How do you grip a surface crowded with negative charge? This site on a MarR family transcriptional regulator is lined with aspartates and glutamates, which are costly to pull away from water. Among them lie a loop phenylalanine and a small nonpolar stretch of helix, and a binder has to accommodate both kinds of chemistry.

The target sequence: MDHDGDRSGTDGDADGDPFEADDDRVALGLALLARLEHDSLSLADAVDRIETVTSDPTITRTILDEAELRGIIDRDDGIVRPKSRQYVRFGQDIVTKEGEFSCRRCGSGLSTGYFIDLEAGELGPFGSSCIRKVTGRDG

The starting nanobody: DVQLVESGGGVVQPGGSLRLSCVASGYTGSFRVMGWYRQAPGKEREKVAHIYLGGYAFYADSAKGRFTISRDESKNTVYLQMNSLRPEDTAAYYCRAAPRSGSDTYWGQGTLVTVSS

Computed backbone of the complex, before any changes:
Amino acid sequence: MDHDGDRSGTDGDADGDPFEADDDRVALGLALLARLEHDSLSLADAVDRIETVTSDPTITRTILDEAELRGIIDRDDGIVRPKSRQYVRFGQDIVTKEGEFSCRRCGSGLSTGYFIDLEAGELGPFGSSCIRKVTGRDG
Amino acid sequence: DVQLVESGGGVVQPGGSLRLSCVASGYTGSFRVMGWYRQAPGKEREKVAHIYLGGYAFYADSAKGRFTISRDESKNTVYLQMNSLRPEDTAAYYCRAAPRSGSDTYWGQGTLVTVSS
């Protein structure tokens, strides 16, 4: 019997950080910002998008700072400009699921949830209008 | 079943280098994140480095500037290049990976690194 993975004394067993929760949130936020279709956003709108990833203002600040350092965005005088043109591809990067959901952006009840399958993880659920707003597509 | 198998550990003098590898088997997709932890005798296990799908790498302070994490998706493999090794890097090094969905994480068996004069 005797196994090592599940019996670790500090990590996945007890008070479990799933992998490193702050790093997970930052990575997911960076992946989202790298796929935005907006030409520019106000800081408030950028925070609105990041709040679909995390409600923690410290992690929000880290996401913005790291995204700028890594060249994913530029920031100037309250304006955020995504630099990547590798937009979310609605045919390939969106997964739909049927169920009972609340939209992560607006809180509305949903019977169909739209999820963005980002490199660093899945983000959602969203309603169809909110996913377009978050990604910058015809929102 | 998912298995993670580490290799590349060994004994090295201070200032030396080693390259660790971790090959995953039994998983048919790419992991969301792969990384390395280490545990020295009598100490708690600690993060060394992670790398997310998409290339976002995160390092512990003790590793920054000396260690580099990378991954090869065609081989489901993560690497840790360790340079400028010090005696305090002596530890068992464990690979860890998480899939794209769900809350499961997987651990390897570990590979021993000893840095001694």

Numbering runs sequentially along each chain, with no antibody scheme. Every structure and outcome here is a model's prediction, plausible but never measured. Each round makes swaps in the working design, the best binder so far, and is judged against it.

## Round 1: CDR1 and CDR2

The binder's V33 rests on target F19, and its G54 grazes target E119. Its Y52 lies against the target helix at D23, D24 and A27, hydrogen bonding to D24. Does V33→I + Y52→R + G54→N weaken or strengthen the association?

Prediction: It weakens it greatly. The model finds no reliable pose. Arginine might seem a natural partner for these aspartates, but it may not replace a flat ring that both packs and hydrogen bonds. With the swaps combined, that remains a guess.

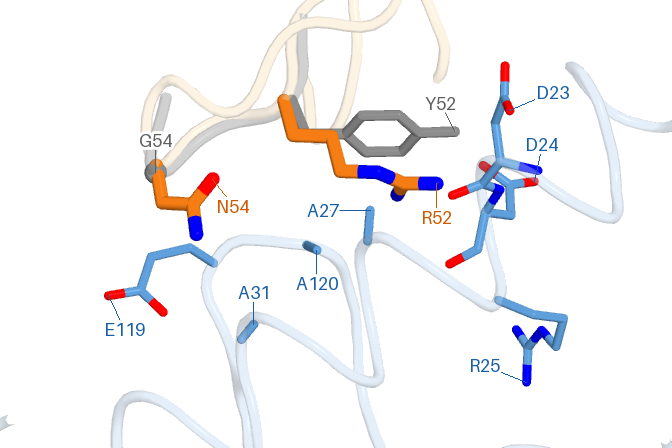
Y52→R + G54→N overlaid on the earlier pose near target D23, D24, A27 and E119, with old side chains gray, new ones orange and target residues blue. The close-ups each come from a single predicted structure, whose polar contacts are dashed; the text goes by what most predictions agree on, which may be fewer bonds.

## Round 2: CDR2 and CDR3

Binder Y56 covers target L30 and A31. Binder R96 and A98 both touch target F19, and R96 also hydrogen bonds to the backbone of D17. Is Y56→D + R96→Y + A98→L beneficial, detrimental or neutral?

Prediction: Strongly detrimental. No convincing complex forms. Adding an acid while removing an arginine probably suits this negative surface poorly, and aspartate is an unlikely cover for a leucine.

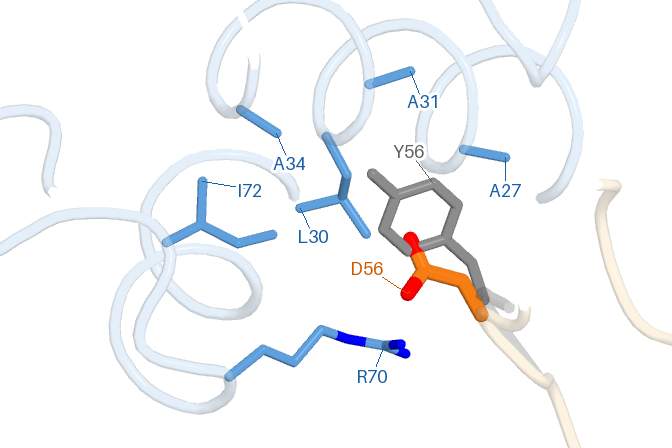
Y56→D overlaid on the earlier pose near target A27, L30 and A31.

## Round 3: Positions 32, 52 and 57

Binder R32 forms a salt bridge with target D24, the same acid that binder Y52 holds. The backbone of binder A57 hydrogen bonds to target R70. Should you prioritize R32→G + Y52→L + A57→D?

Prediction: No, binding falls sharply. The pose becomes uncertain. Neither glycine nor leucine has a polar side chain, so D24 plausibly loses both partners at once.

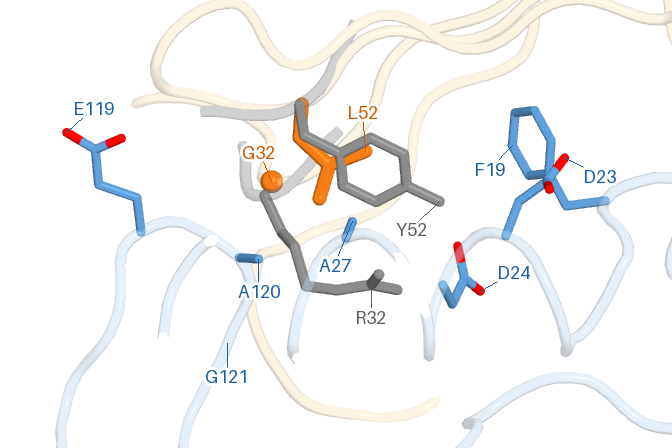
R32→G + Y52→L near target D23, D24, A27 and A120.

## Round 4: Positions 33, 50 and 53

Binder V33 touches target F19. Binder H50 sits against F19 and E20 and hydrogen bonds to D23, while binder L53 leans on E119. Does V33→I + H50→S + L53→H retain, exceed or fall short of the working design's binding?

Prediction: It exceeds it, and this becomes the working design. The pose shifts. S50 hydrogen bonds to target E20, I33 packs against E20, and H53 stays on E119. Binder R32 gains a salt bridge to D17 and K47 one to E20, while Y37 settles on F19, though Y52 loses some helix contact. The smaller serine may let the surfaces reseat, but no swap can take sole credit.

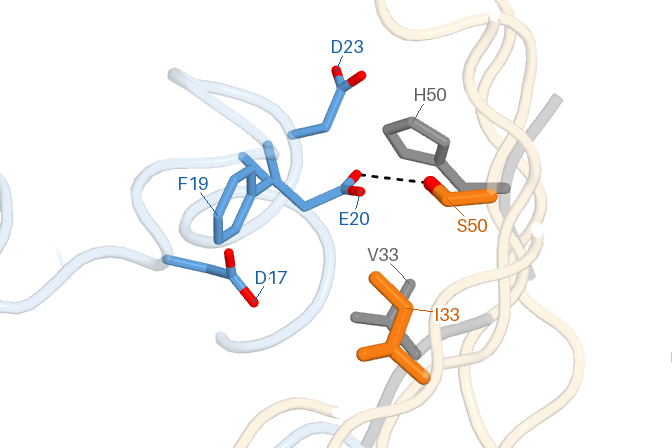
V33→I + H50→S near target D17, F19, E20 and D23.

## Round 5: Positions 56, 58 and 100

Binder Y56 covers target L30 and A31, and F58 covers D23, V26 and A27. Binder R100 pairs with target D117 and hydrogen bonds to the backbone of L118 and E119. Would the nanobody bind better or worse after Y56→T + F58→Y + R100→Y?

Prediction: Much worse. It adopts a different pose, with T56 making no lasting contact, Y58 moving to target T10 and D11, and Y100 lying on G121 and E122. Losing both helix packing and a charge pair probably unseats it.

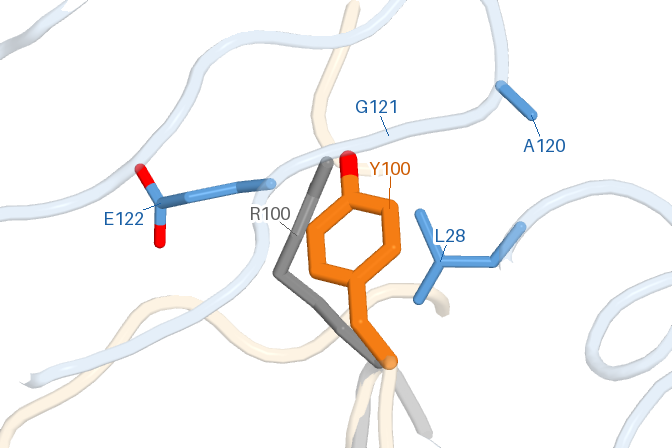
R100→Y near target A120, G121 and E122, with the old binder overlaid on the new pose.

## Round 6: The same positions again

Binder Y56 and F58 again start on the target helix, and R100 on target D117. Is Y56→W + F58→Y + R100→G worth synthesizing for tighter binding?

Prediction: No, it probably binds far worse. No dependable pose emerges, even with aromatic rings kept at 56 and 58. Glycine cannot replace the arginine's salt bridge, although the larger rings could also be at fault.

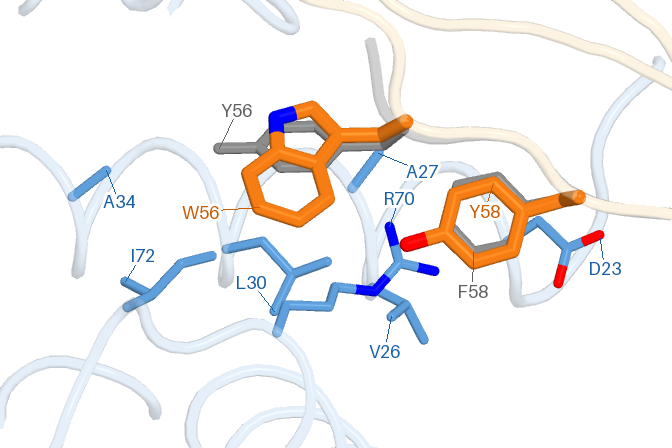
Y56→W + F58→Y overlaid on the earlier pose near target D23, V26, A27 and L30.

## Round 7: Positions 52, 58 and 100

Binder Y52 now hydrogen bonds to target D24 and touches A27 and A120. Binder F58 lies on the helix, and R100 holds target D117. Does Y52→N + F58→Y + R100→N strengthen or weaken the association?

Prediction: It weakens it severely. The model cannot place the binder with confidence. Asparagine can hydrogen bond, but it likely lacks the reach of either residue it replaces, and it carries no charge.

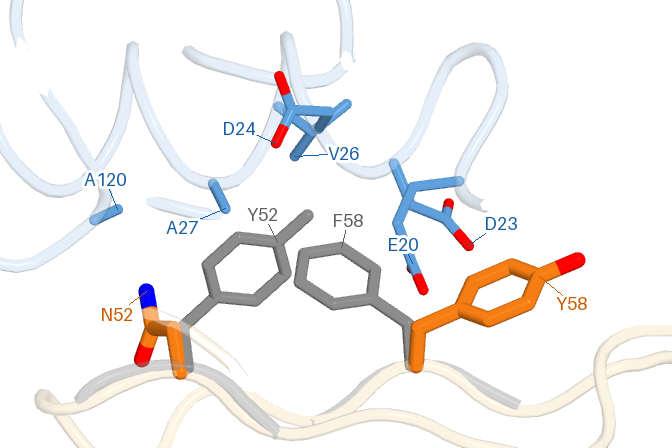
Y52→N + F58→Y overlaid on the earlier pose near target D23, D24, V26 and A27.

## Round 8: Positions 32, 52 and 54

Binder R32 bridges target D17 and D24, binder Y52 also bonds to D24, and binder G54 barely reaches E119. Which label fits R32→V + Y52→F + G54→N: beneficial, detrimental or neutral?

Prediction: Detrimental, by a wide margin. The binder finds no settled position. Phenylalanine keeps the ring but drops the hydroxyl, and valine drops the charge, so D24 may be left unpaired, as in round 3.

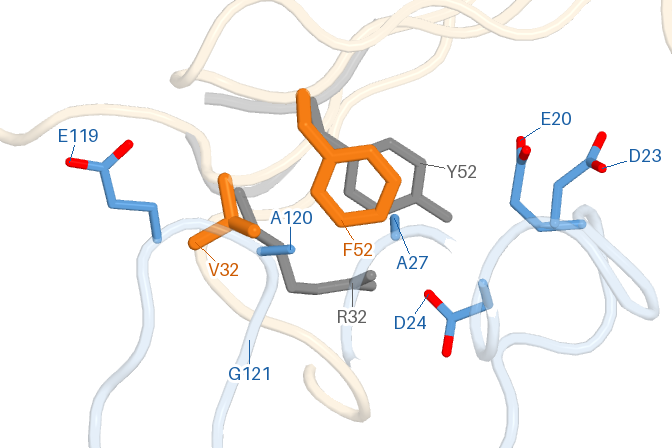
R32→V + Y52→F overlaid on the earlier pose near target D24, A27, A120 and G121.

## Round 9: Along CDR2

Binder G54 and A57 only brush target E119 and R70, respectively, while F58 lies on target D23, V26 and A27. Should G54→Y + A57→W + F58→Y be high on your list?

Prediction: No, binding drops steeply. There is no trustworthy pose, and so no contacts to explain why. Large rings in place of glycine and alanine may crowd the interface or distort the loop.

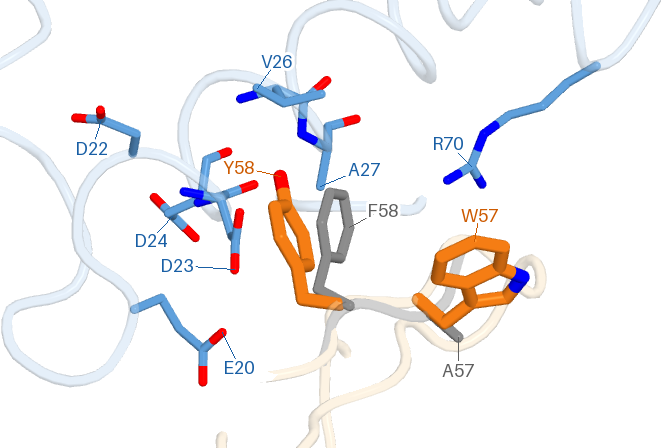
A57→W + F58→Y overlaid on the earlier pose near target D23, V26, A27 and R70.

## Round 10: Positions 33, 53 and 58

Binder I33 touches target E20, H53 touches target E119, and F58 lies over target D23, V26 and A27. Does I33→R + H53→G + F58→R fall short of, retain or exceed the working design's binding?

Prediction: It exceeds it, and these swaps are carried forward. In a shifted pose, R33 forms salt bridges with target D17, E20 and D24, and R58 forms one with D23. G53 hardly touches E119, binder R32 gives up D17, and binder R45 and K47 reach F19. The likely gain is that acids once faced by nonpolar side chains now meet positive charges, though the swaps are not tested separately.

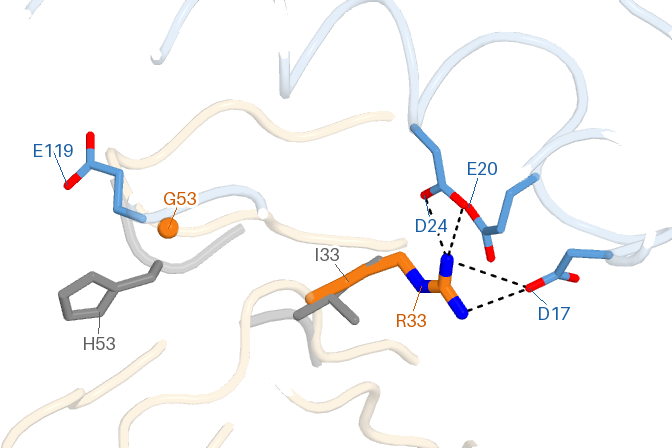
I33→R + H53→G near target D17, E20, D24 and E119.

## Round 11: Positions 52, 56 and 58

Binder Y52 holds target D23, D24 and A27. Binder Y56 now spans V26, A27, L30 and R70, and R58 pairs with D23. Is binding better or worse after Y52→V + Y56→L + R58→H?

Prediction: Far worse. No clear pose survives. Valine and leucine offer less surface and no hydroxyl, and histidine is shorter than arginine and mostly uncharged, so the hold on the helix probably loosens throughout.

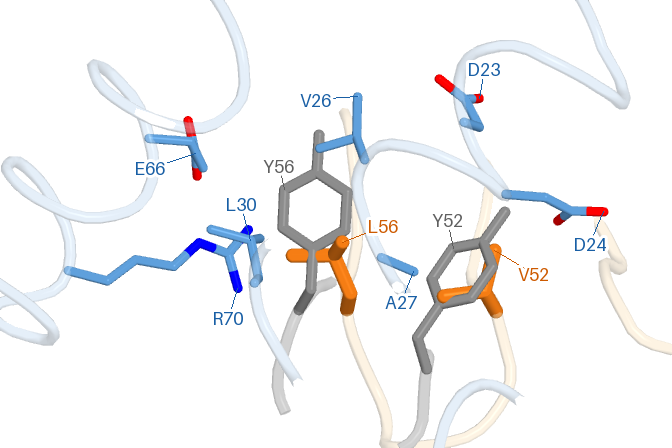
Y52→V + Y56→L near target D24, V26, A27, L30 and R70.

## Round 12: Positions 33, 100 and 102

Binder R33 pairs with target D17, E20 and D24. Binder R100 grips D117 and the neighboring backbone, while G102 has no steady partner. If you want tighter binding, is R33→N + R100→N + G102→K worth making?

Prediction: No, it is likely much weaker. The pose shifts, N33 touches only target F19, and binder R32 loses its bridge to D24. N100 still hydrogen bonds to target D117 and the L118 backbone, but K102 finds no stable contact. Neutral hydrogen bonds seem a poor substitute for these salt bridges, and a lysine without a partner does not make up the loss.

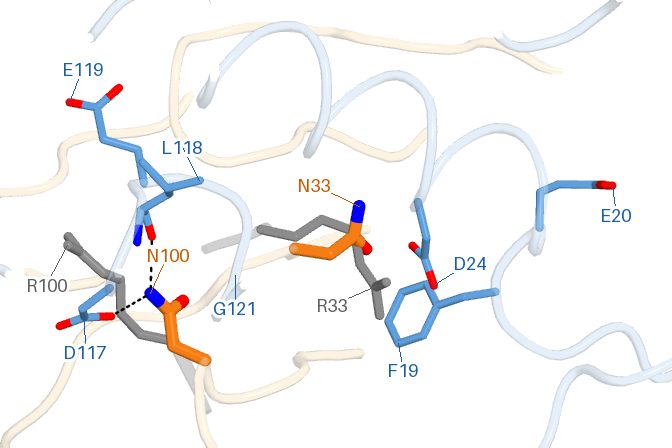
R33→N + R100→N near target F19, E20, D24, D117 and L118.

## Round 13: Positions 52 and 53

Binder Y52 packs along the target helix and bonds to both the side chain and backbone of D24. Binder G53 skims target E119. Does Y52→N + G53→N weaken or strengthen the association?

Prediction: It weakens it drastically. The modelled placement is unreliable. Position 53 has held larger residues in earlier working designs, so losing the tyrosine is the likelier cause.

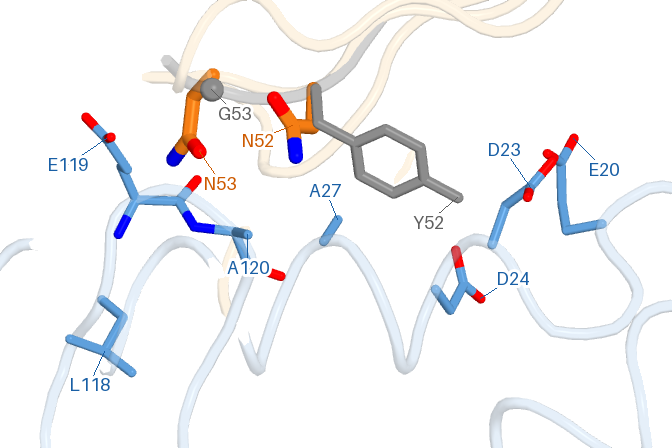
Y52→N + G53→N overlaid on the earlier pose near target D23, D24, A27 and E119.

## Round 14: Positions 50 and 52

Binder S50 hydrogen bonds to target E20, and binder Y52 to target D24. Would you call S50→P + Y52→F beneficial, detrimental or neutral?

Prediction: Heavily detrimental. F52 still packs on target D23, D24 and A27, but its hydrogen bonds are gone, and P50 barely meets E20 and D23. Binder K47 loses its bridge to E20, R45 and W107 leave F19, and binder E73 approaches the like-charged target E119. New contacts from binder G54 and Y56 do not compensate. The missing hydroxyls probably matter, though proline may also strain the backbone.

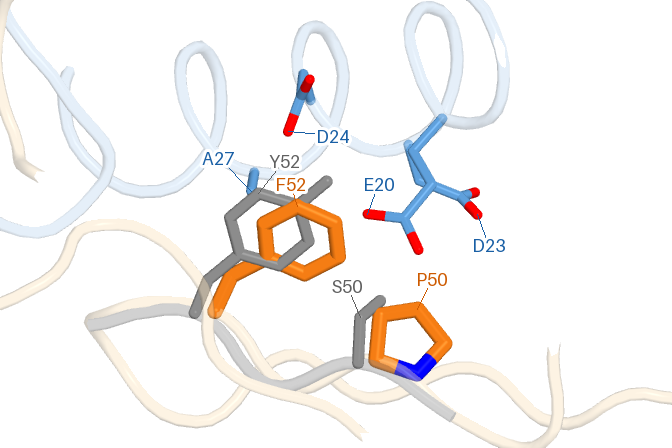
S50→P + Y52→F near target E20, D23, D24 and A27.

## Round 15: Positions 54 and 103

Binder G54 makes only glancing contact with target E119, and binder S103 has no regular partner. Should you prioritize G54→N + S103→K?

Prediction: Yes, binding rises, and this becomes the working design. N54 hydrogen bonds to the backbone of target A27 and packs on A31. K103 rests against target D15, without a salt bridge. Both seem to add contacts while sacrificing little. G54→N also appears in rounds 1 and 8, which suggests that its companions, or the earlier setting, cause those losses.

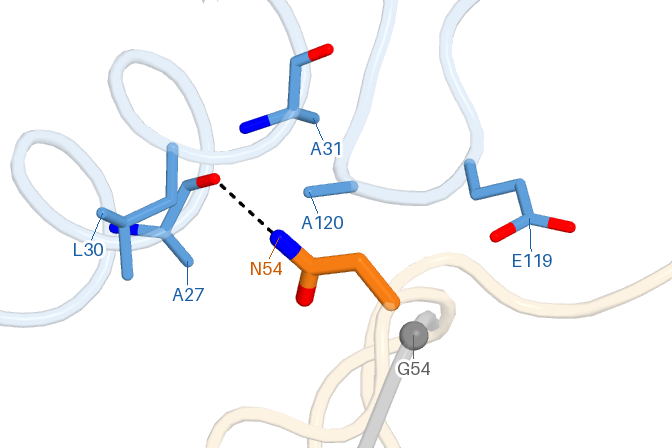
G54→N near target A27, L30, A31 and E119.

## What the target wants

The best design comes from round 15. It differs from the start by V33→R + H50→S + L53→G + G54→N + F58→R + S103→K, and is predicted to bind far better, with a confidently modelled interface.

Its sequence: DVQLVESGGGVVQPGGSLRLSCVASGYTGSFRRMGWYRQAPGKEREKVASIYGNGYARYADSAKGRFTISRDESKNTVYLQMNSLRPEDTAAYYCRAAPRSGKDTYWGQGTLVTVSS

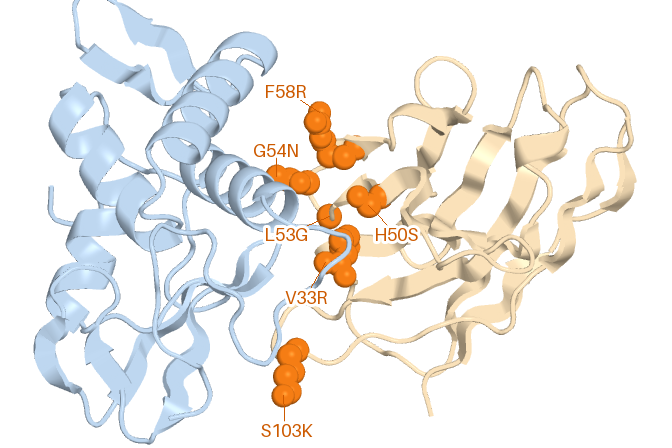
The whole final complex, with the target pale blue, the binder pale orange and side chains that differ from the start shown as orange spheres.

The predictions favor long, positive side chains placed where they can reach an acid. Binder R32 and R33 hold target D24, R33 and R96 hold D17, K47 holds E20 and D23, R58 holds D23, and R100 holds D117 and the adjoining backbone.

Along the helix, they favor binder Y52, whose ring packs while it hydrogen bonds to target D24, and binder Y56 over target V26, A27 and L30. Small polar residues suit binder positions 50 and 54, bonding to target E20 and the A27 backbone. Framework Y37 and W107 cover target F19.

The predictions argue against replacing either CDR2 tyrosine, even with a similar ring, against neutralizing the paired arginines, and against adding acids or several bulky rings to CDR2. These swaps all come in combinations, so the pattern is firmer than the verdict on any single one.